Student: The target is an OsmC family protein from Actinomycetes, with this sequence: MGVRDEVAAHYRLADGDYIPATTTLDYLVGAIAGCLAGTFGGRLAALGQSASDGALVTEATGELVVADGVIRVRSVDLRYELKIADGIDAAKVRRAHETHARFCPVAQSVKDSIEINTHLEIVTPKA

The starting minibinder is: MEKRYRIHVLTKFLSSEKEMEEALELAKEEKKKNPDVKVLLIPMFMGGNFGYMFMLITREEVN

Computed backbone of the complex, before any changes:
Amino acid sequence: MGVRDEVAAHYRLADGDYIPATTTLDYLVGAIAGCLAGTFGGRLAALGQSASDGALVTEATGELVVADGVIRVRSVDLRYELKIADGIDAAKVRRAHETHARFCPVAQSVKDSIEINTHLEIVTPKA
Amino acid sequence: MEKRYRIHVLTKFLSSEKEMEEALELAKEEKKKNPDVKVLLIPMFMGGNFGYMFMLITREEVN
Repeated sequence: MGVRDEVAAHYRLADGDYIPATTTLDYLVGAIAGCLAGTFGGRLAALGQSASDGALVTEATGELVVADGVIRVRSVDLRYELKIADGIDAAKVRRAHETHARFCPVAQSVKDSIEINTHLEIVTPKA
Repeated sequence: MEKRYRIHVLTKFLSSEKEMEEALELAKEEKKKNPDVKVLLIPMFMGGNFGYMFMLITREEVN
């Protein structure tokens, strides 16, 4: 058995018996992404920028590794795509992005074990 | 070549019934393509406004 299906191998499951419940790491990455997005969204709201109606979309990617025989999350890269409304100060939005992770309880709880990087892309109407 | 996995999370903030219906339809379509997809809809206040954090969580096999 190689490293194929590393999560299944960690729990010693056959391919046909793989059950999503053995993938609790999915919920860990989800919690990191959800906390960061919620924290950033709250800071956007304070600036008058809505996160709803497709204005803020978040895509996060968690990388898994096997360390000391245990599969774990090594890193989470999170990309925000934000449609900024007219009159919103983009510099304030970028500063809110640069500092928001410090106010995210989940990110702070895991920052010494999981590398977290966030990126912001501001989408504006074409001229 | 060793198999590796990545966990993908898509999040959106939903503030209306229409947005919720669209998000759940997206989740149904994703379930057809990826039966192991996890769907979360978490009540949330954001700047004093009630809404939902919608999340789709999937796995990708990478070579």

Tutor: Every structure here is computed, and so is every verdict on binding drawn from it; nothing is measured.

Student: Is R4F predicted to weaken or strengthen binding?

Tutor: Neither; predicted binding is steady. R4, on the binder's first strand, only grazes target E63. Phenylalanine lies against target L64 and V65, but that apparently adds little. The starting design remains the parent, the design each new variant is built on and compared with.

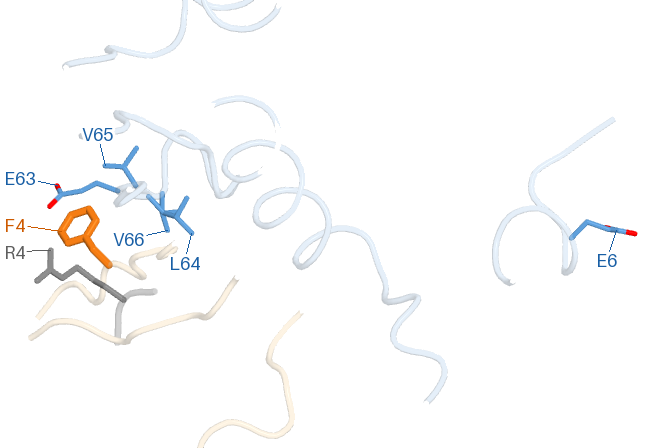
R4F near target E63, L64 and V65, with the old side chain gray, the new one orange and target residues blue. In every panel, a dashed line is a polar contact in that particular model; the text follows the consensus of the predictions, so the two can differ.

Student: Is the binder expected to be worse than the parent after F13D/E61D?

Tutor: No, it is predicted to bind about the same, so the parent stays. F13, on the first strand, touches target S52, and aspartate reaches both A51 and S52 in that loop. Binder position 61 has no lasting target contact either way. The ring at 13 seems dispensable here.

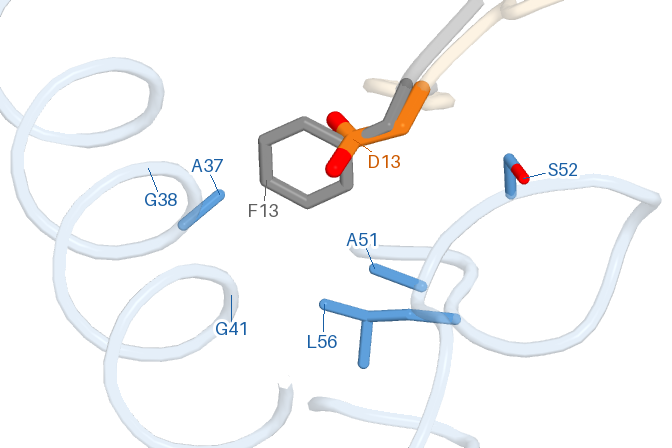
F13D with target A37, A51, S52 and L56.

Student: Does D36A/M53A strengthen the modelled hold on the target?

Tutor: No, predicted binding gets weaker. M53, on the binder's third strand, rests on target helix residue A37, which alanine cannot reach. Binder T11 also loses its side-chain hydrogen bond and packing with target T58. Loop position 36 stays clear of the target, so I suspect M53A, though the changes come together.

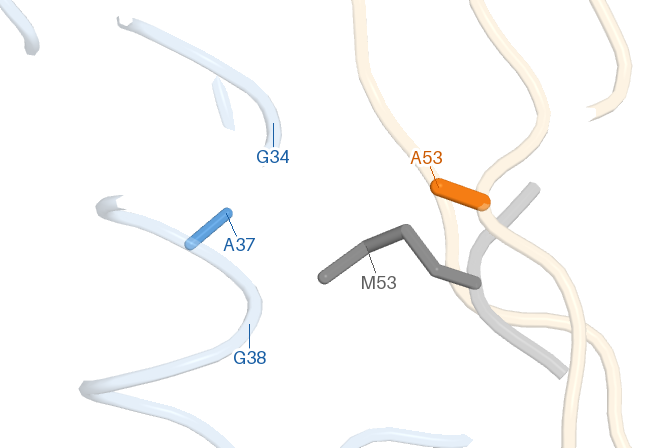
M53A facing target G34, A37 and G38.

Student: E19I/K38E: good idea or bad idea for predicted binding?

Tutor: Bad idea; computed binding drops. E19, on the binder's helix, hydrogen-bonds to the backbone of target D53, and isoleucine loses that contact. K38, on the second strand, forms a salt bridge with target D26. Glutamate trades it for hydrogen bonds to target T22 and Y27, while bringing negative charge toward D26. Either change could be responsible.

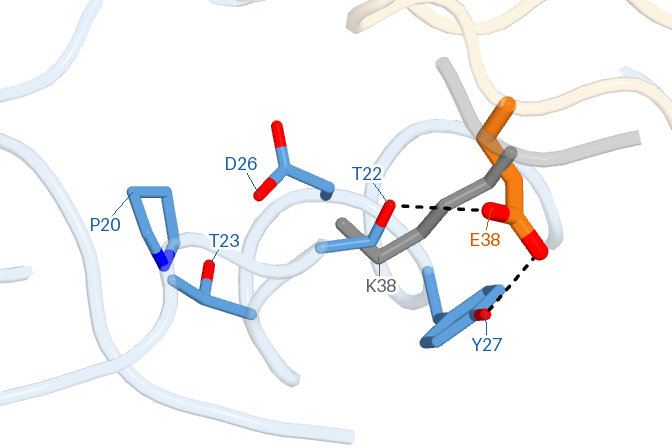
K38E among target T22, T23, D26 and Y27.

Student: I need predicted binding at least as good as the parent's. Does I7A clear that bar?

Tutor: Yes, it matches it in the model, without replacing it. I7, on the first strand, packs against target L25, D26, V29 and L64. Alanine keeps D26, V29 and the backbone hydrogen bond to target G62, suggesting that this site needs little bulk.

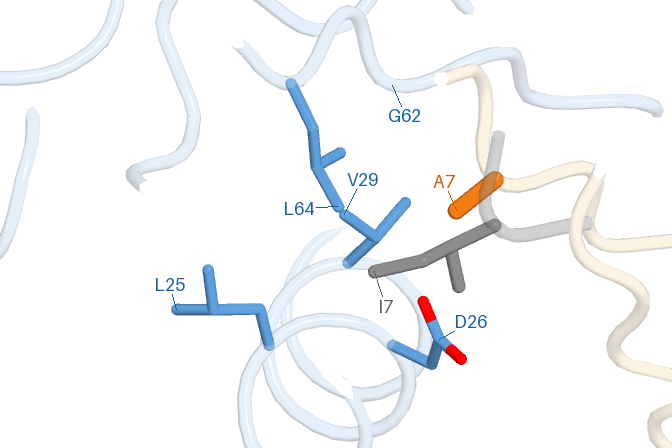
I7A with target L25, D26, V29, G62 and L64.

Student: Does Y5N weaken or strengthen computed binding?

Tutor: Neither; the prediction holds level. Y5, on the first strand, leans on target L64. Asparagine still does, and a backbone hydrogen bond to L64 appears. The tyrosine ring may contribute little, or the new bond may offset its loss.

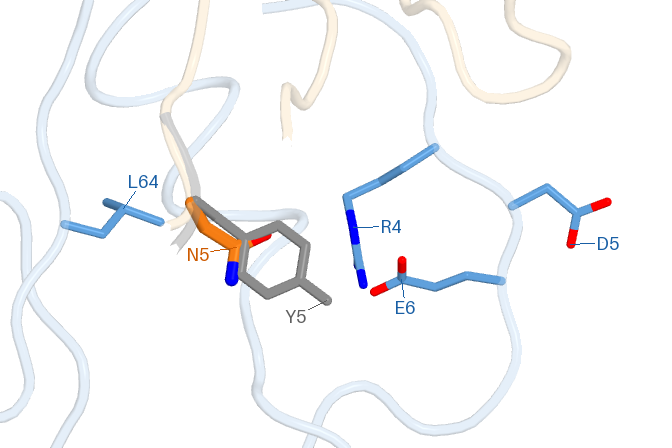
Y5N beside target L64.

Student: Is F13N/I57K predicted to be a worse binder than the parent?

Tutor: Yes, far worse, and no reliable bound arrangement emerges. In the parent, F13 touches target S52, while I57, on the third strand, lies against target D26. Position 13 tolerates aspartate, so I lean toward I57K as the cause. Lysine might look like a partner for D26, but burying it beside the binder's K38 and R59 could be costly. That is conjecture without new contacts to inspect.

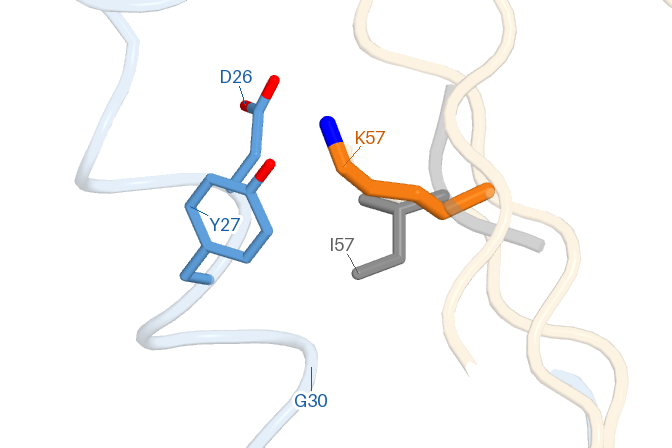
I57K laid onto the parent's pose, near target D26, Y27 and G30.

Student: Does I7L strengthen the binder's predicted grip?

Tutor: No, it gets much weaker, and the model cannot place the binder with confidence. Since alanine is tolerated, lost packing seems an unlikely cause. Leucine branches farther from the backbone than isoleucine, and may fit badly between target V29 and L64, disturbing the strand pairing at G62.

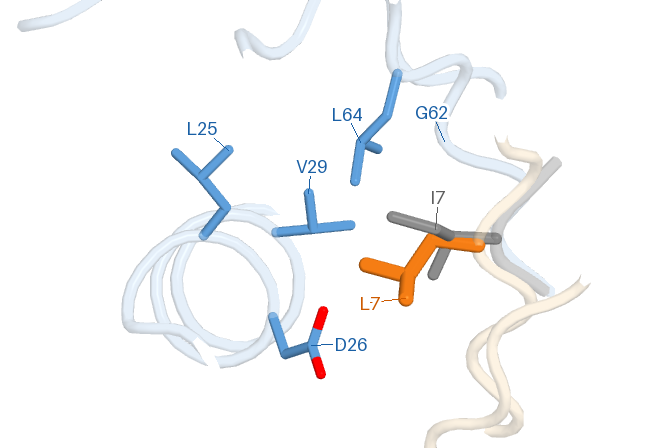
I7L with target D26, V29, G62 and L64.

Student: M55K: good or bad for modelled binding?

Tutor: Bad; predicted affinity falls. M55, on the third strand, covers target G30, where the lack of a side chain leaves the helix flat. Lysine keeps that contact and hydrogen-bonds to G30's backbone, while binder T11 loses a hydrogen bond to target T58. One new bond probably cannot pay for burying a charge.

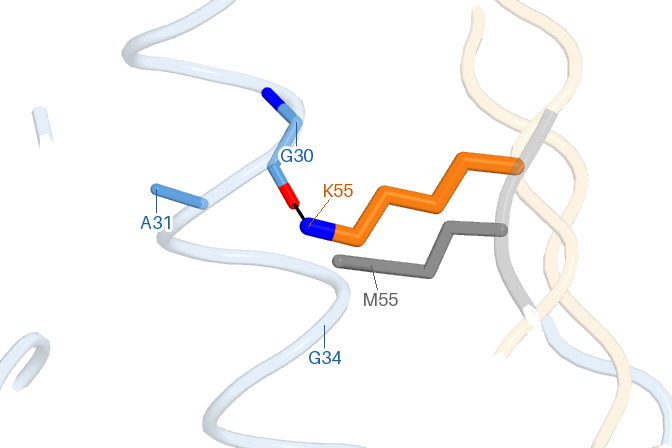
M55K over target G30, A31 and G34.

Student: Does L10K/K38R at least match the parent in the predictions?

Tutor: No, it falls short. L10, on the first strand, touches target E59, and lysine adds V57 without forming a salt bridge. Arginine at binder position 38 keeps the bridge to target D26 and the Y27 contact, and reaches T23. These contacts don't explain the decline.

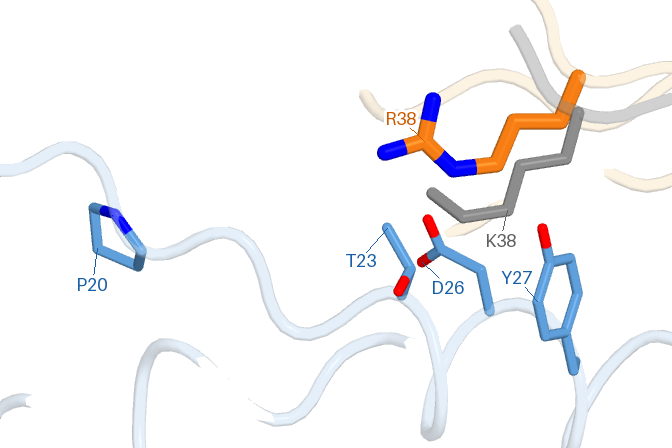
K38R with target T23, D26 and Y27.

Student: Is Y5W/I7V expected to weaken or strengthen binding?

Tutor: It strengthens predicted binding and becomes the parent. Where tyrosine touches only target L64, tryptophan spreads over L64, V66 and I71, with a backbone hydrogen bond to L64. Valine gives up target L25 but keeps D26, V29, L64 and the bond to G62. A broad ring suits that hydrophobic patch, and a compact, beta-branched residue suits a strand, but I can't divide the credit.

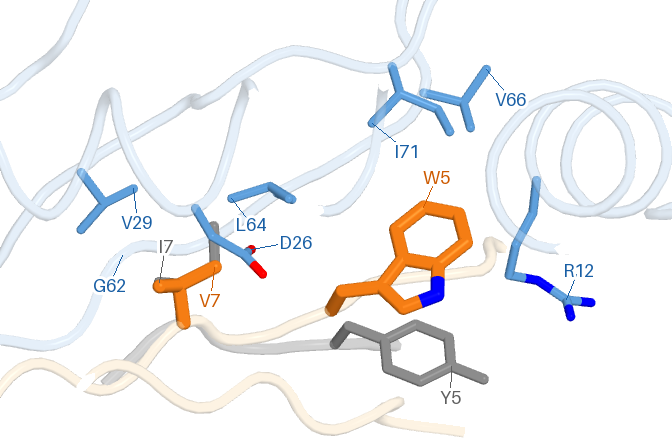
Y5W and I7V with target V29, G62, L64, V66 and I71.

Student: Does L10I/R59L make a worse binder than this new parent, going by the model?

Tutor: Yes, a far worse one. Here R59, on the third strand, forms a salt bridge with target D26 and a hydrogen bond to T22's backbone. Leucine can make neither and only brushes D26 and L64. Isoleucine at binder position 10 loses target E59 and hardly reaches V57 and T58. Losing the arginine is a plausible cause, though it isn't isolated.

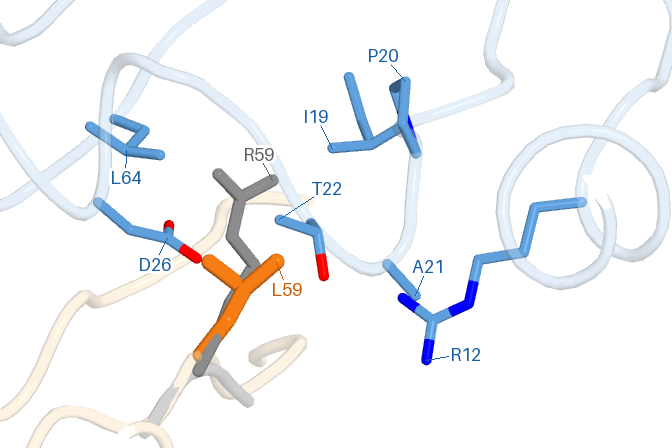
R59L near target T22, D26 and L64.

Student: Does R6K/V9L tighten the predicted hold?

Tutor: No, computed binding gets far weaker. Both sit on the first strand, and lysine touches target T61 just as R6 does. V9 nestles against target V29, G30 and A33; leucine loses all that, keeping the backbone bond to A60 and packing there instead. Binder M53 also leaves target G34. Perhaps the longer side chain props the sheet away from the helix.

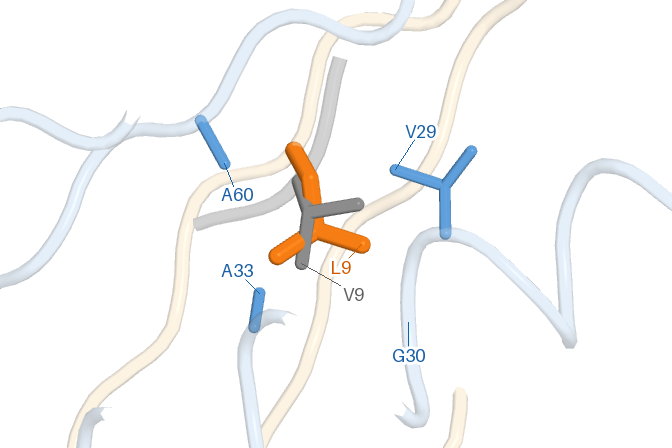
V9L with target V29, G30, A33 and A60.

Student: V7F/K12E: good idea or bad idea in the model?

Tutor: Bad idea; predicted binding drops sharply. Phenylalanine adds packing on target L25 and G62, but neighboring binder V9 loses target V29. Glutamate gives up K12's contact with target V57 and merely skims G54 and L56. Crowding at position 7 would agree with I7L, although K12E may contribute.

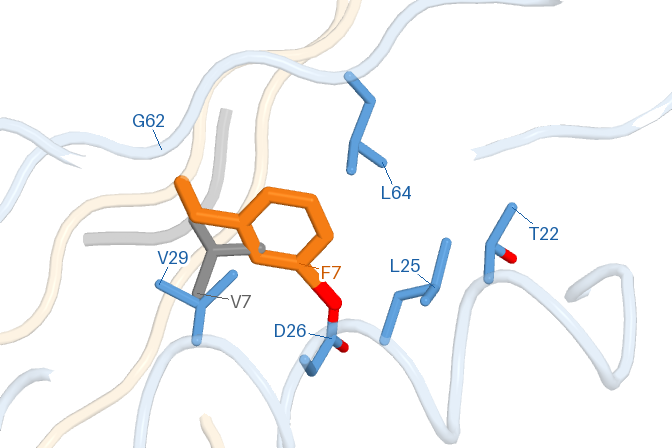
V7F among target L25, D26, V29, G62 and L64.

Student: Does R4K meet the bar of the parent's predicted binding?

Tutor: Yes, it matches it, and the parent stays. Lysine loses R4's contact with target V65 and sits near the like-charged target R74. Farther away, binder F13 gains target A37, G38 and L56. As with R4F, position 4 seems forgiving.

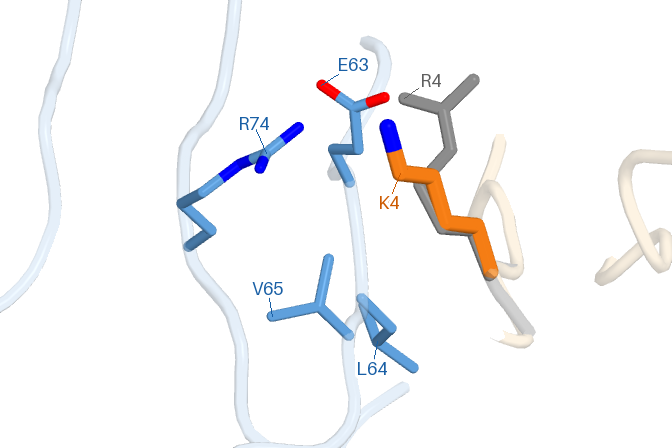
R4K near target E63, V65 and R74.

Student: Does K38W weaken or strengthen modelled binding?

Tutor: It weakens it. In this parent, K38 rests on target Y27, whereas tryptophan contacts T23 instead. Binder I57 also loses Y27, and M53 loses target G34. The big ring may nudge the sheet out of place.

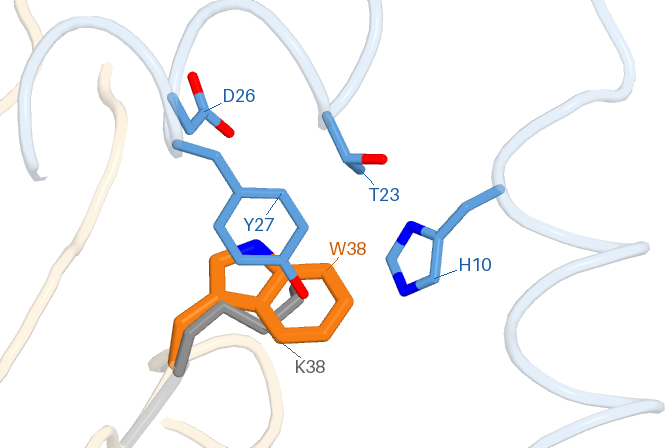
K38W with target T23, D26 and Y27.

Student: Is the binder predicted to be worse after R6A/K38T?

Tutor: No, it comes out about the same, so the parent is unchanged. Alanine gives up most of R6's contact with target T61, while binder H8 gains a hydrogen bond there. Threonine keeps the contact with target Y27. Neither positive charge appears essential in this parent.

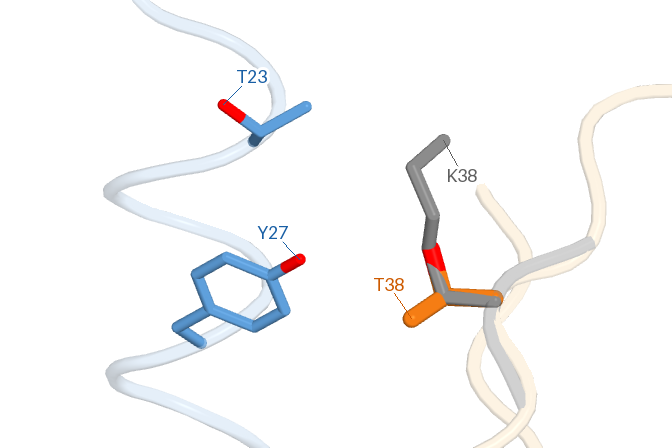
K38T beside target T23 and Y27.

Student: Does T11I strengthen the computed hold on the target?

Tutor: Yes, predicted binding strengthens, and the change is kept. T11, on the first strand, hydrogen-bonds to target T58 through both side chain and backbone. Isoleucine keeps the backbone bond and the packing, and reaches helix residues A33 and A37. Binder F13 gains target A37, G38 and L56, while M53 leaves A37 and L10 leaves E59. Covering those nonpolar alanines seems worth more than the hydroxyl's bond.

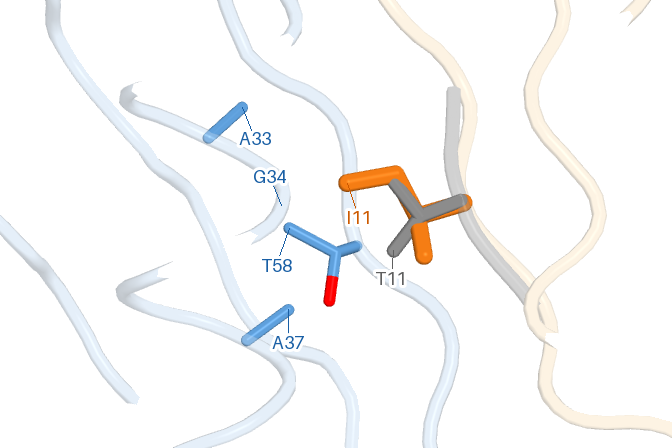
T11I with target A33, G34, A37 and T58.

Student: Which design is best overall?

Tutor: That one, carrying Y5W/I7V/T11I. It is predicted to bind far better than the start, with a confidently modelled interface.

Its sequence is: MEKRWRVHVLIKFLSSEKEMEEALELAKEEKKKNPDVKVLLIPMFMGGNFGYMFMLITREEVN

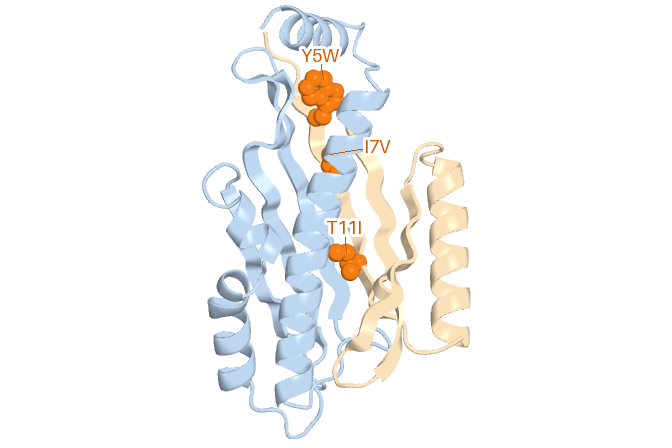
The final complex, target pale blue and binder pale orange, with side chains that differ from the start as orange spheres.

Student: So what does this target want from a binder?

Tutor: The predictions favor a strand that pairs with the target's own, with binder positions 5, 7, 9 and 11 making backbone hydrogen bonds to target L64, G62, A60 and T58. Their side chains do best when nonpolar and sized to the space: tryptophan at 5 over L64, V66 and I71, valines at 7 and 9 against V29, and isoleucine at 11 against A33 and A37.

They also favor keeping binder M53 and M55 over the glycines of the target helix, and I57 and R59 at target D26, though only M55 is changed on its own. Binder positions 4, 6 and 13 look more permissive, and 38 accepts lysine or threonine.

What they disfavor is leucine at 7, lysine at 55 and tryptophan at 38. On the less certain evidence of paired changes, also avoid phenylalanine at 7, leucine at 9, lysine at 57, glutamate or arginine at 38, and removing E19 or R59.